The target was a DUF1033 domain-containing protein from Granulicatella balaenopterae, and the binder was a nanobody. Its site centred on an aromatic loop of the target, with neighbouring strands and acidic side chains around it. The structures and binding effects described here were all predicted by computation, not measured.

Target sequence: MFQVKVMRGYSEPWWFFEDWQEDVINSQSYQGLATAKIAFNQLKEEYKVQFDHMKAKNNYCIAFWNDNDIEFCEECDDDVQIFTGILIVDQNNQLVIEKEVGEKSVKES

Starting nanobody: EVQLVESGGGLVQAGESLRLSCAASGSGFSIYMMGWYRQPPGKQREGVAAITSGGRTSYAESVKGRFAISKANAKNTVYLQMNSLRPEDTAVYYCKVMSPLRNYWGQGTQVTVSS

A model of the two together, with the target as the first chain:
Amino acid sequence: MFQVKVMRGYSEPWWFFEDWQEDVINSQSYQGLATAKIAFNQLKEEYKVQFDHMKAKNNYCIAFWNDNDIEFCEECDDDVQIFTGILIVDQNNQLVIEKEVGEKSVKES
Amino acid sequence: EVQLVESGGGLVQAGESLRLSCAASGSGFSIYMMGWYRQPPGKQREGVAAITSGGRTSYAESVKGRFAISKANAKNTVYLQMNSLRPEDTAVYYCKVMSPLRNYWGQGTQVTVSS
Repeated sequence: MFQVKVMRGYSEPWWFFEDWQEDVINSQSYQGLATAKIAFNQLKEEYKVQFDHMKAKNNYCIAFWNDNDIEFCEECDDDVQIFTGILIVDQNNQLVIEKEVGEKSVKES
Repeated sequence: EVQLVESGGGLVQAGESLRLSCAASGSGFSIYMMGWYRQPPGKQREGVAAITSGGRTSYAESVKGRFAISKANAKNTVYLQMNSLRPEDTAVYYCKVMSPLRNYWGQGTQVTVSS
């Protein structure tokens, strides 16, 4: 069981703050990883057209944003950039990563 | 451009504490996130802790409960309180400051934990 999630918030989707699921605005479930990848890639291509900028953490965790998508953040006491993120997670809400040789599961960038 | 000033590293015994600080300064930048990364001897750089401008925090599993990240209000300053230090925490620690289009890295500060 895999889920393709769309997130919207004040940071990229790969930080996994304790309350990260509050940023999820859409989630679709798939029985197999292959079907989840197809759905993810379709969404990725749609968003590449829709957004000014794209930054990927890995194959299945990507952030998108428009320069003018700015919102006042009460907690920040400032205007902040809105990011839209897409990702695939497994049934334990763990990020799906296509492994390369020697890859570690630690937070980066 | 953004300038980063890191401090607080050093040599300590296992079980002791250190506090790192990093201050970001400059004009024309918007920071949404600050954090700490470390590079242990002979290994790749890895994330340690991050904090958003709104105060949300994220930690690597290996440091949860021992390290605490925080920020000061006025100066784009981030702190890393490192408690219960272990020899495996030995690394060069780097401050990272993030804006939407560009990230900035500190020059690094050495932390050495002897047993």

Residues are numbered sequentially along each chain, not by an antibody scheme. At the start, the binder's M33, A50 and M98 lay against target W15, while its M33, T52, R56 and S58 gathered around target F17. Binder R56 also formed salt bridges with target D19 and D23, and CDR3 residues P100 and L101 rested on target W65. Each design was made from, and compared with, the best so far, called the reference.

The first design combined I31→T in CDR1 with S58→N in CDR2, and predicted binding was reduced. Binder I31 had made no stable contact, whereas S58 had hydrogen-bonded to the backbone of target W15 and touched F17. The variant could not be placed reliably on the target, so the fate of those contacts was unknown.

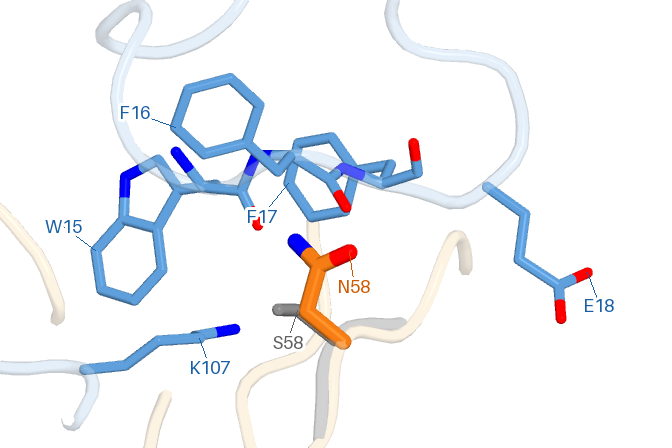
S58→N overlaid on the reference pose near target W15, F16 and F17, with the old side chain gray, the new one orange and target residues blue. These views use one predicted model apiece and draw its polar contacts as dashes; the description keeps to bonds found in a majority of the models.

With G54→I in CDR2 and M98→E in CDR3, the predicted effect was negative. Binder G54 had only grazed target E75 and C76, and M98 had lain against W15. The mutations added bulk at one position and charge at the other, but with no dependable model of the complex, neither could be blamed.

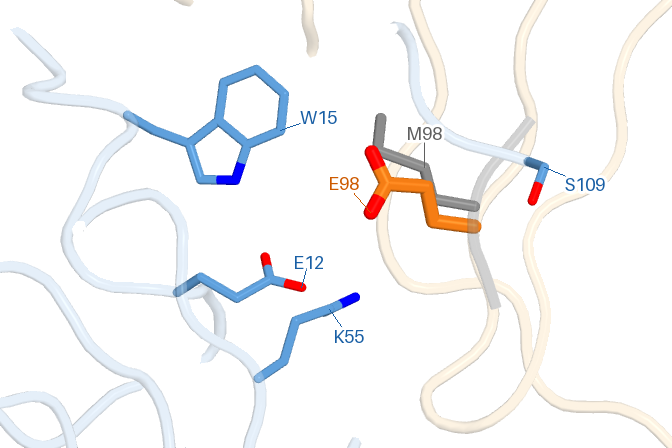
M98→E with target E12, W15, K55 and S109.

Pairing I31→T with R102→Y in CDR3 gave weaker predicted binding. Neither original residue had held a lasting contact, and the variant's position on the target was uncertain, so contacts offered no explanation. The starting nanobody remained the reference.

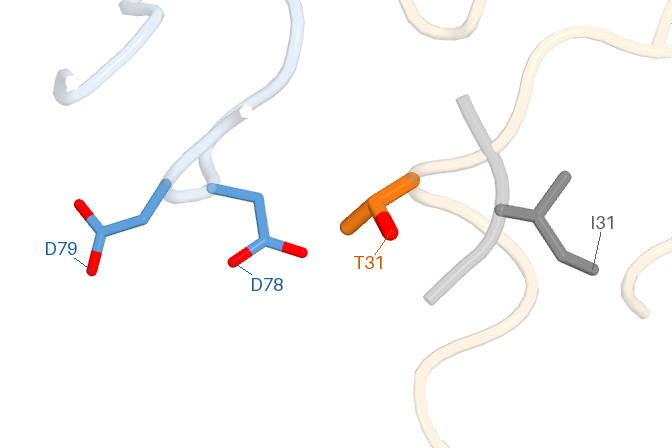
I31→T overlaid on the reference pose beside target D78 and D79.

The design carrying T52→S in CDR2 and N103→D in CDR3 was expected to be a much stronger binder. Serine kept the threonine's contact with target F17, and position 103 had no stable partner before or after. The nanobody as a whole shifted, however. Binder Y32 left target E12 and F83, while S30 gained contact with C76, including a hydrogen bond to its backbone, and I31 settled against D78. Removing a methyl group beside F17 may have allowed this reseating, although the added negative charge could also have contributed. Both mutations were carried forward.

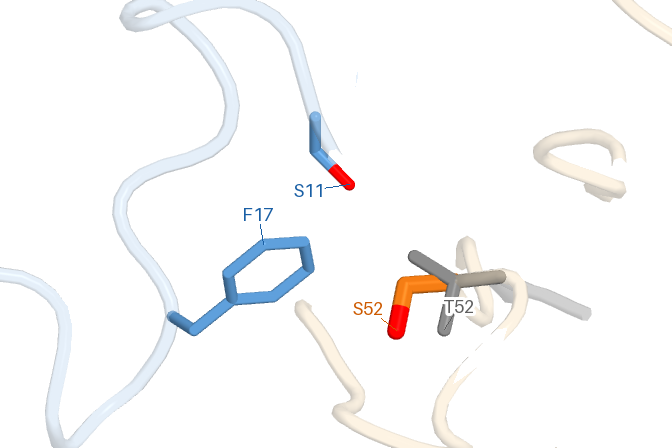
T52→S with target S11 and F17.

Predicted binding fell when I31→L, G55→R and S99→Y were introduced together, one in each CDR. Leucine lost the isoleucine's contacts with target D78 and V80. The arginine merely brushed target E75, as glycine had, and the tyrosine gave up serine's faint contact with K55. Binder S30 also came away from target C76, and framework residue N73 lost a hydrogen bond to the backbone of E75. This edge of the interface seemed to have loosened, and the design was dropped.

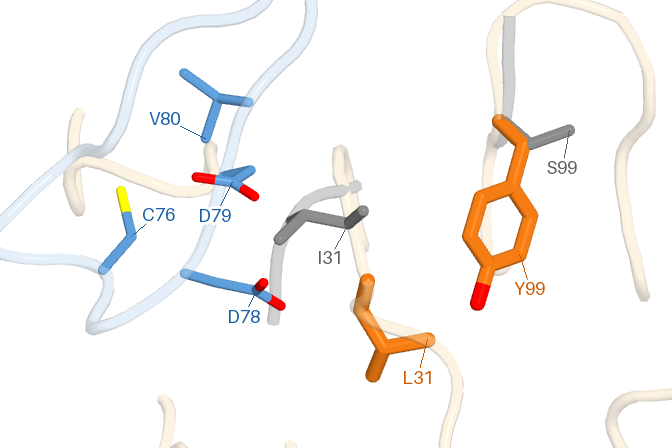
I31→L and S99→Y, with target C76, D78, D79 and V80.

On its own, I31→T had a large negative predicted effect. Threonine still reached target V80 but no longer D78. It branches like isoleucine but is shorter and more polar, and in this reference it apparently covered too little of the target's strand.

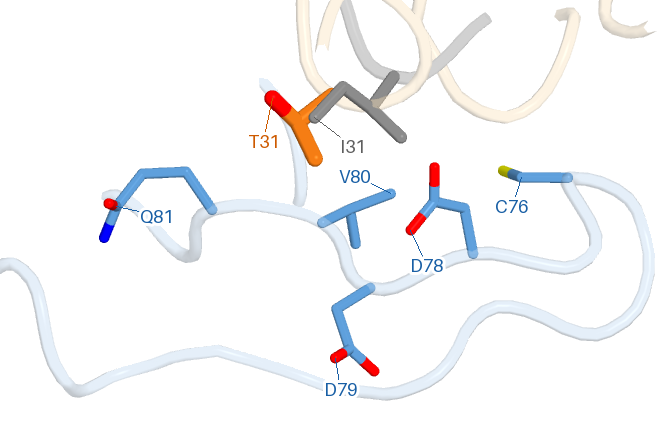
I31→T with target C76, D78, V80 and neighbouring residues.

Next came S53→P in CDR2 with M98→E, and predicted binding improved. Binder S53 had only skimmed the surface around target Y10 and V80, whereas proline sat against both. Its nonpolar ring suited those side chains and may also have stiffened the loop. Glutamate at 98 kept the contact with target W15 but brought a like charge close to E12. Proline was therefore the more plausible source of the gain, though it was not tested alone. Both mutations entered the reference.

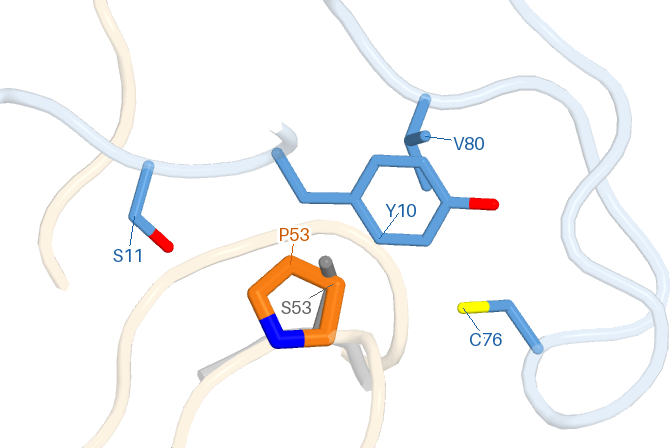
S53→P with target Y10, S11, C76 and V80.

Predicted binding was far weaker with S52→Y and S58→D, both in CDR2. The two serines had touched target F17, and S58 had bonded to the backbone of W15. No trustworthy pose emerged for the variant. Tyrosine may have been too large for the space, and an aspartate side chain normally cannot donate a hydrogen bond to a backbone carbonyl, but both explanations were conjecture.

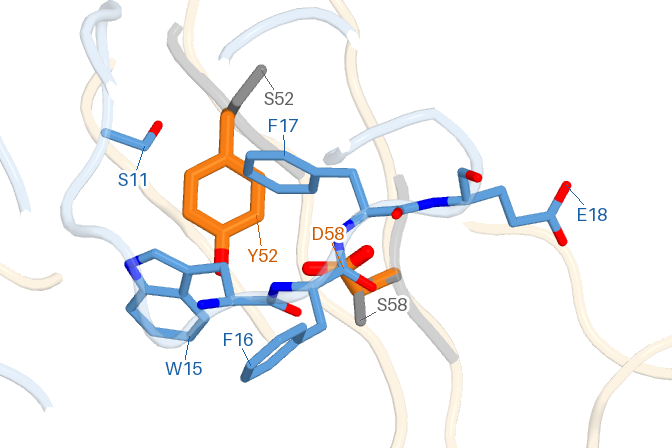
S52→Y and S58→D overlaid on the reference pose near target S11, W15 and F17.

The single CDR2 mutation R56→I sharply reduced predicted binding. Arginine had lain along target F17, hydrogen-bonded to the backbone of D19 and formed salt bridges with D19 and D23. Isoleucine touched F17 and D19 but made none of the polar interactions. Binder T57 and S58 found new hydrogen bonds to the backbone of target E18 and F16, while contacts with Y10, E75 and C76 were lost. Nonpolar contact was evidently a poor substitute for a positive charge beside the aspartates.

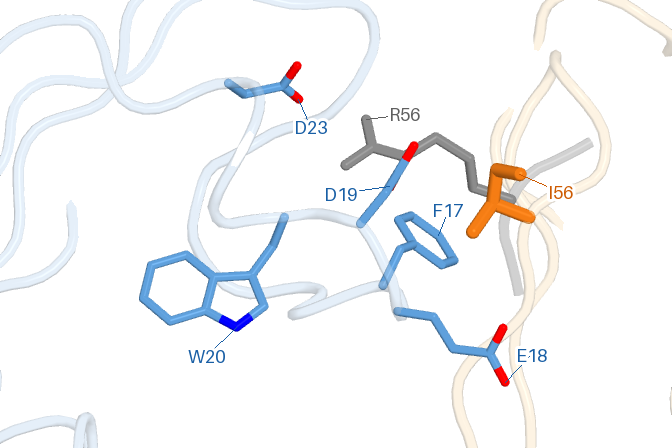
R56→I with target F17, D19, W20 and D23.

A design with G55→T, R56→Q and S58→F was expected to be a much weaker binder. Threonine at 55 stayed at the fringe of target E75. Glutamine at 56 touched F17 and hydrogen-bonded to D19 and D23 but, being neutral, formed no salt bridges. Phenylalanine at 58 kept the F17 contact and lost the bond to the W15 backbone, and binder I31 slipped off target C76. The result again suggested that the charge at 56 mattered, although the other mutations could have shared the cost. The reference stood.

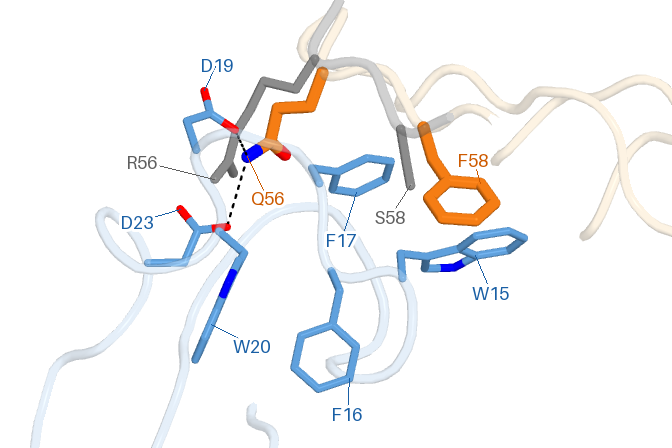
R56→Q and S58→F with target W15, F17, D19 and D23.

Made alone, R102→Y had a positive predicted effect and was retained. Neither arginine nor tyrosine held a stable contact with the target, so the interface did not explain the gain. An indirect influence on the shape or charge of CDR3 was possible.

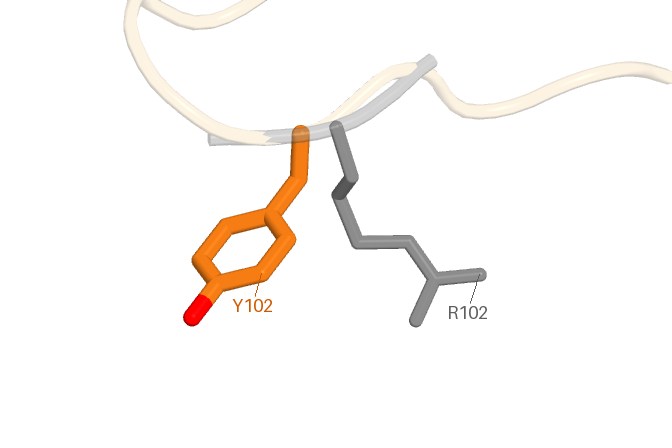
R102→Y, with no target residue near enough to be drawn.

Combining S30→A and M34→V in CDR1 with G54→I strengthened predicted binding. Alanine stayed against target C76 without serine's hydrogen bond, and position 34 remained out of the interface. Isoleucine at 54 lay against target Y10, which glycine had scarcely reached, and binder P53 firmed up its contact with V80. Covering an aromatic ring with a nonpolar side chain was a plausible benefit, though it was not isolated. This design became the reference.

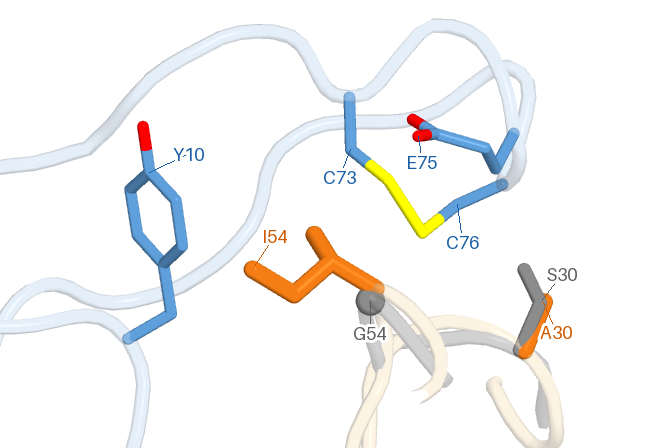
G54→I and S30→A with target Y10, C73, E75 and C76.

When I31→T and S58→N were revisited in this background, predicted binding was essentially unchanged. Threonine preserved the contacts with target C76, D78 and V80. Asparagine, a hydrogen-bond donor like serine, kept both the bond to the W15 backbone and the F17 contact. The pair that had been costly in the starting nanobody was now tolerated, but it was not adopted.

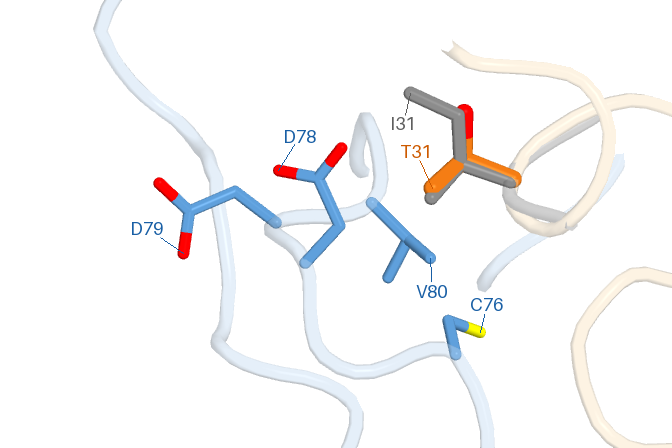
I31→T with target C76, D78, D79 and V80.

Replacing two prolines, through P53→S in CDR2 and P100→A in CDR3, had a strongly negative predicted effect. Serine at 53 only skimmed target V80, where proline had rested. Alanine at 100 still touched W65 and F83 but lost Q81 and the hydrogen bond from the binder's backbone to target K55. Both loops gave up contact and probably rigidity, and their shares of the loss could not be separated.

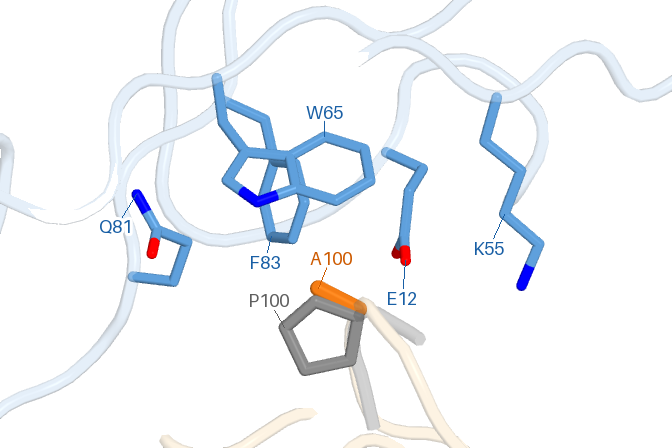
P100→A with target K55, W65, Q81 and F83.

Tested singly on this reference, I31→T left predicted binding about the same, and isoleucine was kept. Threonine again matched its contacts with target C76, D78 and V80. The earlier large penalty had coincided with losing D78, which suggested that threonine sufficed once the rest of the binder held CDR1 close to the target.

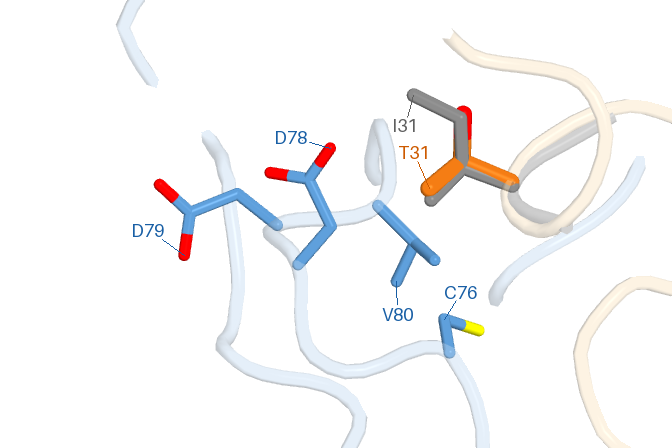
I31→T beside target C76, D78, D79 and V80.

With S58→G, predicted binding was greatly reduced. Glycine could not make the side-chain hydrogen bond to the backbone of target W15, and it hardly reached F17. Since asparagine had kept both interactions in a design that held level, the position appeared to need a compact donor, though glycine's flexibility may have added to the loss.

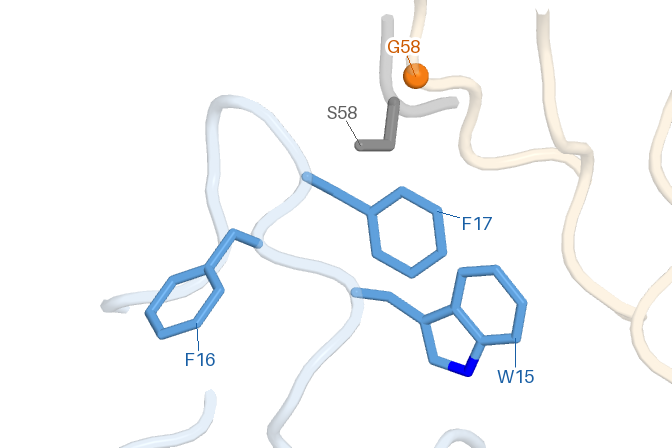
S58→G with target W15, F16 and F17.

The reversion A30→S made no appreciable difference to predicted binding, and alanine stayed. Serine kept the contact with target C76 and restored the hydrogen bond to its backbone, a bond that apparently added little. This also implied that the earlier gain accompanying S30→A had owed more to G54→I or M34→V.

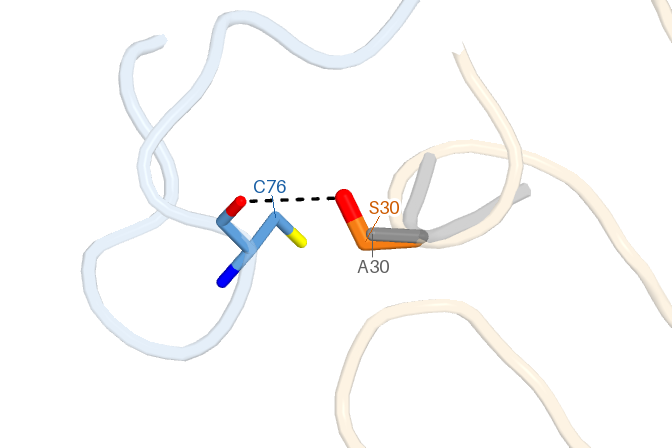
A30→S with target C76.

The best design overall carried S30→A, M34→V, T52→S, S53→P, G54→I, M98→E, R102→Y and N103→D. It had a confidently modelled interface and was predicted to bind far more strongly than the starting nanobody.

Final sequence: EVQLVESGGGLVQAGESLRLSCAASGSGFAIYMVGWYRQPPGKQREGVAAISPIGRTSYAESVKGRFAISKANAKNTVYLQMNSLRPEDTAVYYCKVESPLYDYWGQGTQVTVSS

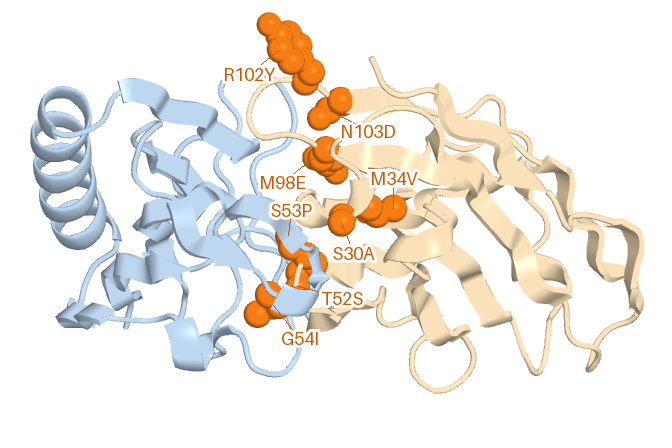
The final complex, with the target pale blue, the binder pale orange and the side chains that differ from the start as orange spheres.

For this target, the predictions favored a binder whose CDR2 was fitted around W15 and F17. The clearest requirements were arginine at binder position 56, pairing with target D19 and D23, and a compact hydrogen-bond donor at 58, serine or asparagine, reaching the W15 backbone. With support only from combined mutations, they also favored a small residue at 52, proline at 53 against target V80, isoleucine at 54 against Y10, and proline at 100 against W65, Q81 and F83.

In CDR1, isoleucine at 31 was the safer way to cover target C76, D78 and V80, since threonine's effect depended on the background, while either alanine or serine served at 30. Tyrosine was preferred to arginine at 102 for no visible reason. The predictions argued against a neutral residue at 56 and glycine at 58, and less directly against bulk at 52, aspartate or phenylalanine at 58, and removing the prolines at 53 and 100 together.